# Mutating a minibinder against a SirB1 N-terminal domain protein

The target is the Protein SirB1 N-terminal domain-containing protein from Acidimicrobiales.

Target sequence: MGIVCGLSVHRQRCSPSYSPDIVTSSPYPDLSRFRELLSKPHVPLDLGALTLSSHCQGQTFTFDEELAKLNDLAEQVSTRTLEGVVECLFGDLGFAGDELEYFAPRNSYIDQVIQSRRGIPISLGVLVIEIARRCSIQVLGVGMPGHFLLRDHEDPNNFVNPFEGKMISRYEAQELFVRLHPSAEFKEEYLDQVTNQSILSRMLNNLRMIHLKSRSTKDLIPVLELALCFGSPSIAEAQQLASALEAVGRTDEAARHMDELAERSDQRDTNEIRALATRLWSRLN

Starting binder: MKHHGGQTFADYLQEMVREGLDKDLIKDLLNFLKHNIDNSPGVDEDIKNQFDDIEDIFKDFTEGKLPEIREMLLKLIEDMPSVLF

Predicted complex (target, then binder):
């Protein structure tokens, strides 16, 4: 059993004695944690995915428990190769794609994927990356449109299809793209690696789509809160969050969110976000 | 094909568009599509032009424009594999 040091220190203690108190004054410690993770030169994918799961579900687990489960899964890998990790997870331990309820939000929550042993390509991909890392094997995320894949860092022709739980060649990855997108032109960059920030962003983007279709405004709110932690906040996403919060009677939170976003925004968007904040505050008075 | 990642999500979006659009859903869907277009590599100019055309029509939204917006959204979603994750 091992403990990941970085965010565990932040989570296990009150905020350190900083001159800036932005982390300690935040009413949303999950969002402060997520922004801190995203600011790192190499984003810890396990902690990012767990923060996503915790925030969207309203904290149904402890990080130490879930990290211990990841360490335990890695200890069960008998052959320390990418093929061995794949055979362990998808063969021995019965992880598989969720063909019955593909769009269930739980398939994007890494704690739920560990428990159910069912997920979608990107969440199963996160597990493979993090289990392989614990085995000293570097695996790259591949953001192929419509189907997240994995690639061996050491062999650019050696891929994993995490939804099918098997190793595939570069040619087989291209064939998968063609089957999924029969009227589109394949481009080699579709098989390029992506960053951990991009993986987390794509997981959130999947949840946005799921909750928009189901009109689940209450469940959309935490997804939008996390999405606004990436880069410079856009006015469109800020307005979407504000509207969702207003619709559920949380206008004071919307106003506070807009104030905080204005402090982090580009000059162009700052004026529009501040105008939105002013309107929200006026409705409260 | 058992699971169709991009086609599955494309089918999901098309189902959303077919099930009934209102002004708020169109606004949210345009925000979602804009985000994907802006963050996807190699997006064709035709895709950007289709999106811009929908935004232009939406600026002067009326209920009478719903059928046109629906058809434009369905076409855009069909044409956008590179922006759907």
């Amino acid at each position: 059993m091992g403990i990941v040091c970085g965010l565990s220190v932040h989570r296990q203690r009150c905020s350190p004695s900083y001159s800036p108190d932005i982390v300690t004054s935040s009413p949303y410690p999950d969002l402060s944690r997520f922004r801190e993770l995203l600011s790192k030169p190499h984003v810890p994918l396990d902690l990012g995915a767990l923060t996503l799961s915790s925030h969207c579900q309203g904290q149904t687990f402890t990080f130490d428990e879930e990290l211990a489960k990841l360490n335990d899964l890695a200890e069960q890998v008998s052959t320390r190769t990418l093929e061995g990790v794949v055979e362990c997870l998808f063969g021995d331990l019965g992880f598989a794609g969720d063909e019955l309820e593909y769009f269930a939000p739980r398939n994007s929550y890494i704690d739920q994927v560990i428990q159910s042993r069912r997920g979608i390509p990107i969440s199963l991909g996160v597990l493979v990356i993090e289990i392989a890392r614990r085995c000293s094997i570097q695996v790259l995320g591949v953001g192929m449109p419509g189907h997240f894949l994995l690639r061996d860092h050491e062999d650019p022709n050696n891929f994993v299809n995490p939804f099918e739980g098997k190793m595939i060649s570069r040619y087989e990855a291209q064939e998968l793209f063609v089957r999924l997108h029969p009227s589109a032109e394949f481009k080699e960059e579709y098989l390029d690696q992506v960053t951990n920030q991009s993986i987390l962003s794509r997981m959130l983007n999947n949840l946005r789509m799921i909750h928009l279709k189901s009109r689940s405004t209450k469940d959309l709110i935490p997804v939008l809160e996390l999405a606004l932690c990436f880069g410079s906040p856009s006015i469109a996403e800020a307005q979407q969050l504000a509207s969702a919060l207003e619709a559920v009677g949380r206008t004071d939170e919307a106003a506070r969110h807009m104030d905080e976003l204005a402090e982090r925004s580009d000059q162009r968007d700052t004026n529009e976000i501040r105008a939105l904040a002013t309107r929200l505050w006026s409705r409260l008075n | 094909m058992k699971h169709h990642g991009g086609q599955t999500f494309a089918d999901y979006l098309q189902e959303m568009v077919r099930e009934g659009l209102d002004k708020d859903l169109i606004k949210d869907l345009l925000n979602f599509l804009k985000h994907n277009i802006d963050n996807s590599p190699g997006v064709d100019e035709d895709i950007k032009n289709q999106f811009d055309d929908i935004e232009d029509i939406f600026k002067d939204f009326t209920e009478g424009k719903l059928p046109e917006i629906r058809e434009m959204l369905l076409k855009l979603i069909e044409d956008m594999p590179s922006v759907l994750f």

All structures and outcomes here are computed predictions of the interface, not measurements.

## Round 1: Y12Q + D22M

Problem: What does Y12Q + D22M do to the starting binder?

Solution: Predicted affinity falls sharply, so the start remains the baseline. Y12, in the binder's first helix, loses its packing against target F103, M209, I210 and K213. Uncharged methionine cannot keep loop residue D22's salt bridge to target R215, and the binder docks differently. Either loss could matter.

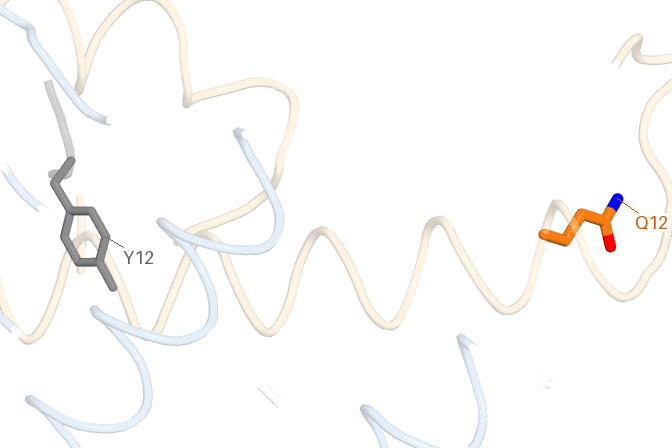
Y12Q, with the old binder laid onto the new pose: the old side chain is gray, the new one orange, and target residues, blue elsewhere, are too distant to draw. Only one of the repeated predictions is pictured each time, with dashes for its possible hydrogen bonds; the text counts only contacts that most of the models share.

## Round 2: N31V

Problem: How does N31V, in helix 2, fare?

Solution: It ranks higher and becomes the baseline. Asparagine only grazes target R208, A236 and Q240, whereas valine rests against A236, E237 and Q240. A compact nonpolar group probably suits the alanine and the carbon stems of its neighbours.

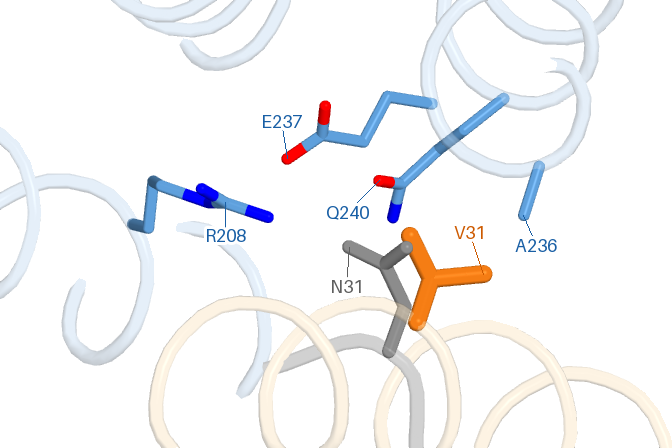
N31V beside target R208, A236, E237 and Q240.

## Round 3: H3F + V31Q

Problem: What follows from H3F + V31Q?

Solution: The predicted effect is strongly negative, and both mutations are dropped. H3, in the binder's opening loop, packs against and hydrogen-bonds to target Y102; phenylalanine finds no lasting partner. Glutamine loosens position 31's packing. Hydrogen bonds from binder D28 to target Q240 and from binder F85's backbone to target R202 also vanish.

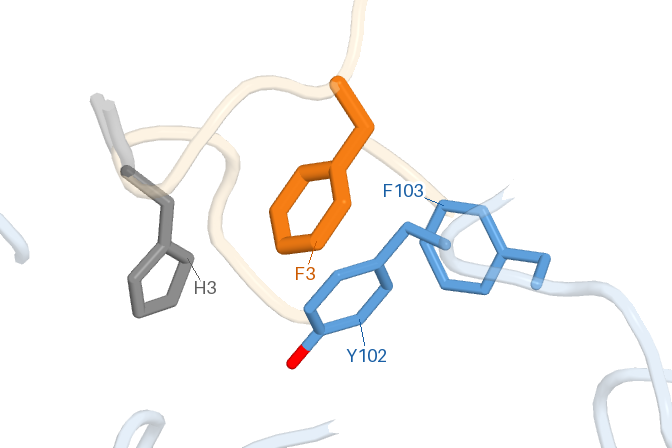
H3F near target Y102 and F103, with the old binder laid onto the new pose.

## Round 4: D28L + S82N

Problem: Where does D28L + S82N rank?

Solution: It ranks lower, so the baseline holds. In helix 2, leucine retains contact with target L212 and Q240 but cannot form aspartate's hydrogen bond to Q240, a possible cost. Binder loop position 82 also switches from target H181 to Y190.

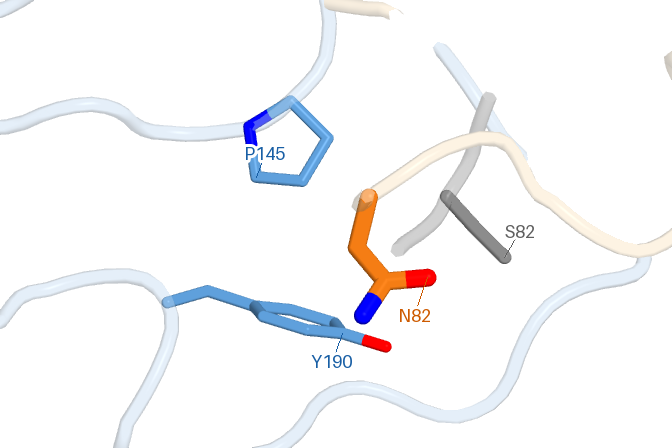
S82N near target P145 and Y190, with the old binder laid onto the new pose.

## Round 5: H3T + D22W

Problem: What happens with the loop mutations H3T + D22W?

Solution: They are predicted to diminish binding greatly and are discarded. Threonine loses histidine's hold on target Y102, tryptophan loses the salt bridge to target R215, and the binder sits differently. Neither finds a stable replacement contact.

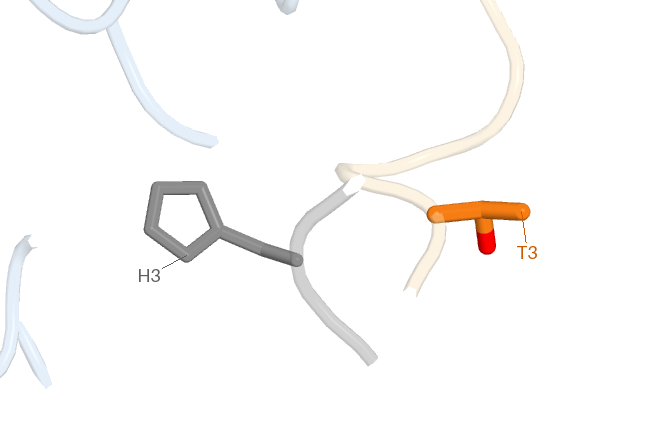
H3T, with the old binder laid onto the new pose and no target residue near enough to draw.

## Round 6: F9N + L13E + F32R + H35D

Problem: How does F9N + L13E + F32R + H35D, spanning helices 1 and 2, compare?

Solution: It ranks far lower, leaving the baseline unchanged. Binder F9, L13 and F32 all touch target M209 in the baseline, and binder H35 hydrogen-bonds to target E237. The variant cannot be placed reliably. Plausibly, polar groups suit the methionine poorly and the new aspartate repels E237.

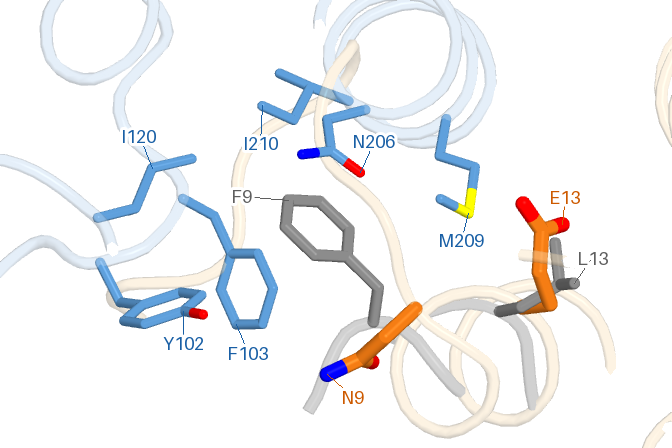
F9N and L13E laid onto the earlier pose, with target Y102, F103, I120, N206, M209 and I210.

## Round 7: E15L + P81V

Problem: What is the effect of E15L + P81V?

Solution: Predicted affinity rises, making this the baseline. In helix 1, leucine gives up a salt bridge to target K213. In helix 4, valine packs against target P145, where proline only brushes H181. The binder also shifts, its L25 leaving target R215 and its S82 leaving target H181. This round alone cannot assign credit.

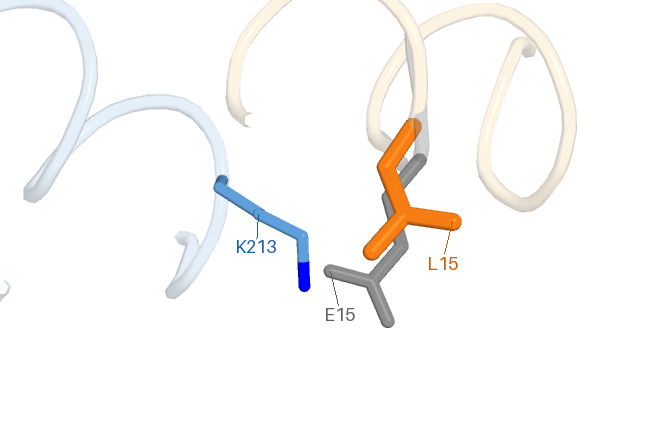
E15L beside target K213.

## Round 8: G6Y + L15Y + D28Y + V31Y

Problem: How do the tyrosines of G6Y + L15Y + D28Y + V31Y fare?

Solution: The predicted effect is negative, and none is kept. Binder loop position 6 still lacks a partner, while Y15 leans on target K213. Binder Y28 reaches target L220 but loses the Q240 hydrogen bond, and position 31 loses target E237. Binder G20's backbone also releases target R215. Added bulk apparently fails to repay these losses.

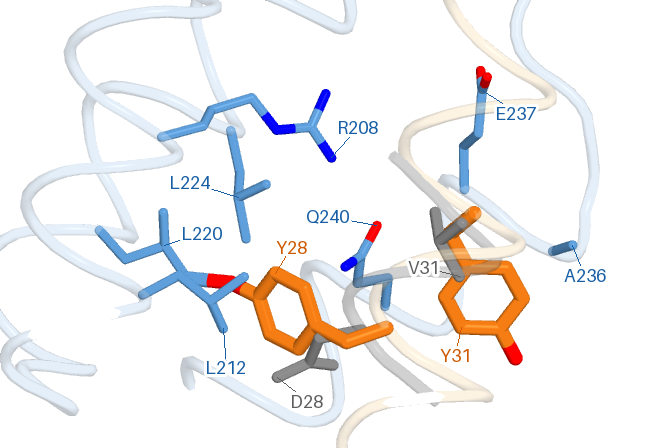
V31Y and D28Y among target R208, L212, L220, L224, A236, E237 and Q240.

## Round 9: T8S + Y12F + L25P + V31F

Problem: What comes of T8S + Y12F + L25P + V31F?

Solution: Predicted affinity falls steeply, and the baseline stands. The mutations alter binder T8, which touches target G146 and L180, and the well-packed binder Y12 and V31. Binder L25 makes little contact, but proline there may disrupt helix 2. With no dependable pose for the variant, the cause remains uncertain.

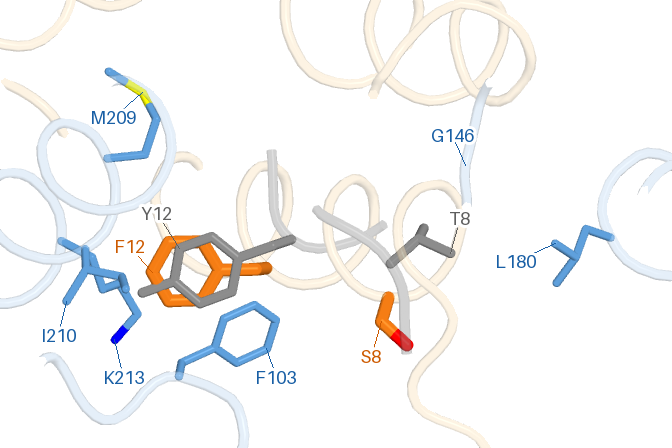
Y12F and T8S with target F103, G146, L180, M209, I210 and K213.

## Round 10: L15E

Problem: What does the reversal L15E do alone?

Solution: Predicted affinity is about unchanged, so the baseline keeps leucine. Glutamate restores packing and a salt bridge with target K213, perhaps offset by the cost of shedding water. This points to P81V as the likelier source of round 7's gain.

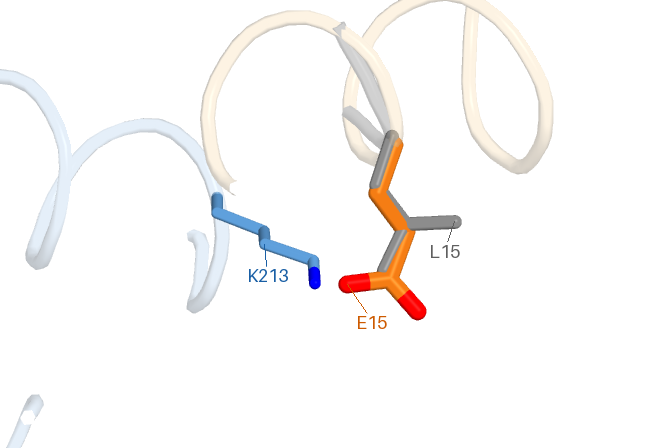
L15E beside target K213.

## Round 11: F9P + V31Q

Problem: Where does F9P + V31Q rank?

Solution: It ranks about level and is not adopted. Binder F9 contacts target Y102, F103, I120, N206, M209 and I210; proline keeps only M209. Binder Q31 keeps only target Q240. New contacts may compensate: binder E19, L25 and F32 engage target K213, R215 and L212, respectively.

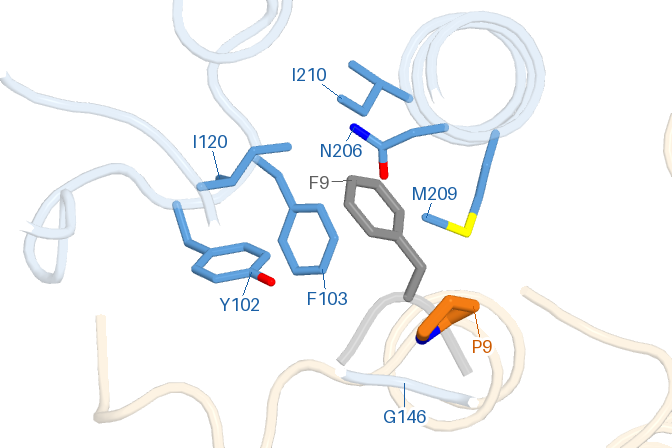
F9P with target Y102, F103, I120, G146, N206, M209 and I210.

## Round 12: F9N + L15E + G42F + V81A

Problem: How does F9N + L15E + G42F + V81A compare?

Solution: It is predicted to boost binding and becomes the baseline. Binder N9 trades broad packing for a hydrogen bond to target N206 while still touching M209. Binder E15 and E19 form salt bridges with target K213. Binder A81 lets go of target P145, but loop position 42, previously unengaged, now lays a ring against target P145, E189 and Y190. Proline and tyrosine generally welcome aromatic partners, though no mutation's share is isolated.

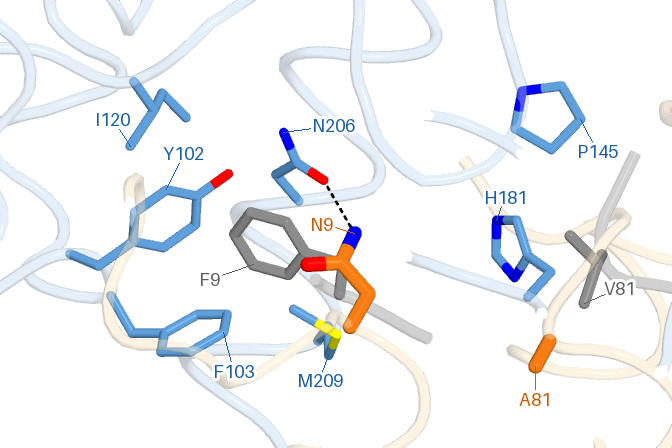
F9N and V81A with target Y102, F103, I120, P145, H181, N206 and M209.

## Round 13: H3S + M16Q + E19L + D22N

Problem: What does H3S + M16Q + E19L + D22N change?

Solution: The variant ranks lower and is set aside. Binder position 3 has only glancing contacts before and after. In helix 1, Q16 loses methionine's contact with target L212. Neutralizing binder E19 and D22 removes salt bridges to target K213 and R215, and binder E15's bridge and N9's hydrogen bond go too. Poorer charge pairing may contribute.

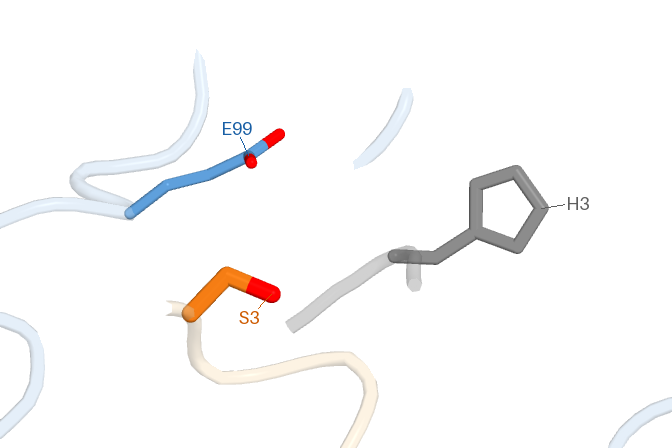
H3S near target E99, with the old binder laid onto the new pose.

## Round 14: M16D + F32A

Problem: What results from M16D + F32A?

Solution: The predicted effect is strongly negative, so the baseline stays. Aspartate gains a salt bridge to target K213 but loses L212. Alanine scarcely reaches target N205, R208, M209 and L212, which phenylalanine covers, and binder N9 and Y12 also leave M209. Lost hydrophobic packing probably outweighs the new bridge and added contacts from binder F85.

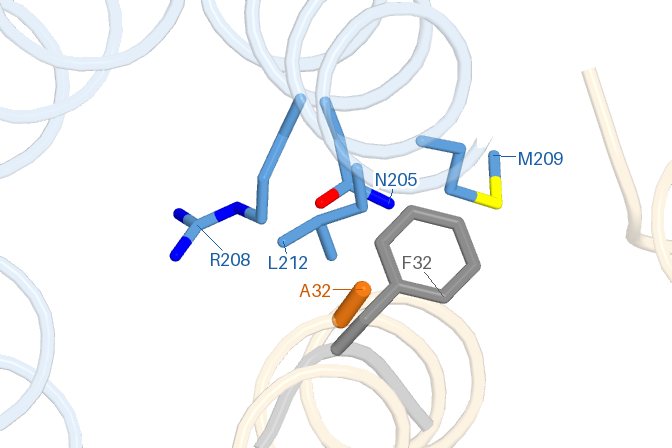
F32A beside target N205, R208, M209 and L212.

## What the predictions favor

The best design comes from round 12 and ranks far higher than the start. Its net mutations are F9N + N31V + G42F + P81A.

Final binder: MKHHGGQTNADYLQEMVREGLDKDLIKDLLVFLKHNIDNSPFVDEDIKNQFDDIEDIFKDFTEGKLPEIREMLLKLIEDMASVLF

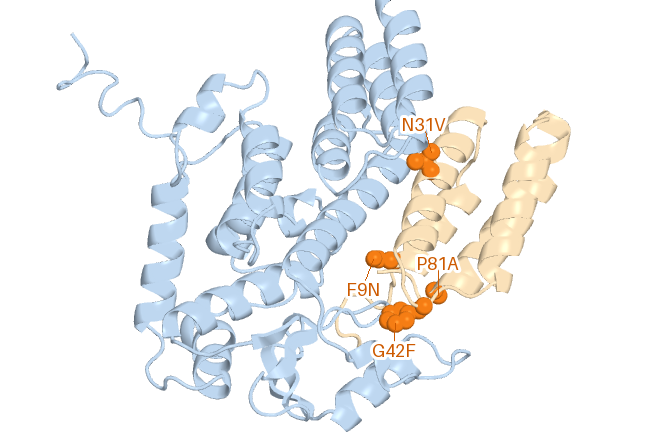
The final complex, with the target pale blue, the binder pale orange and side chains that differ from the start as orange spheres.

The predictions favor hydrophobic cover around target M209 and L212, supplied by binder aromatics at 12 and 32 and nonpolar chains at 13 and 16. Position 9 can do without a ring, at least alongside other mutations. Compact valine at 31 has the clearest individual support, while phenylalanine at 42 extends the interface to target P145 and Y190.

Around this core, the favored design pairs binder D22 with target R215, and hydrogen-bonds binder D28 and H35 to target Q240 and E237. Binder E15 and E19 meet target K213, though the charge at 15 appears optional.

The predictions argue against stripping the hydrophobic core, replacing the aspartates at 22 and 28, putting bulky rings at 31 or proline in helix 2, and removing binder H3 while it holds target Y102. Each of these cautions rests on combined mutations, so individual costs remain uncertain.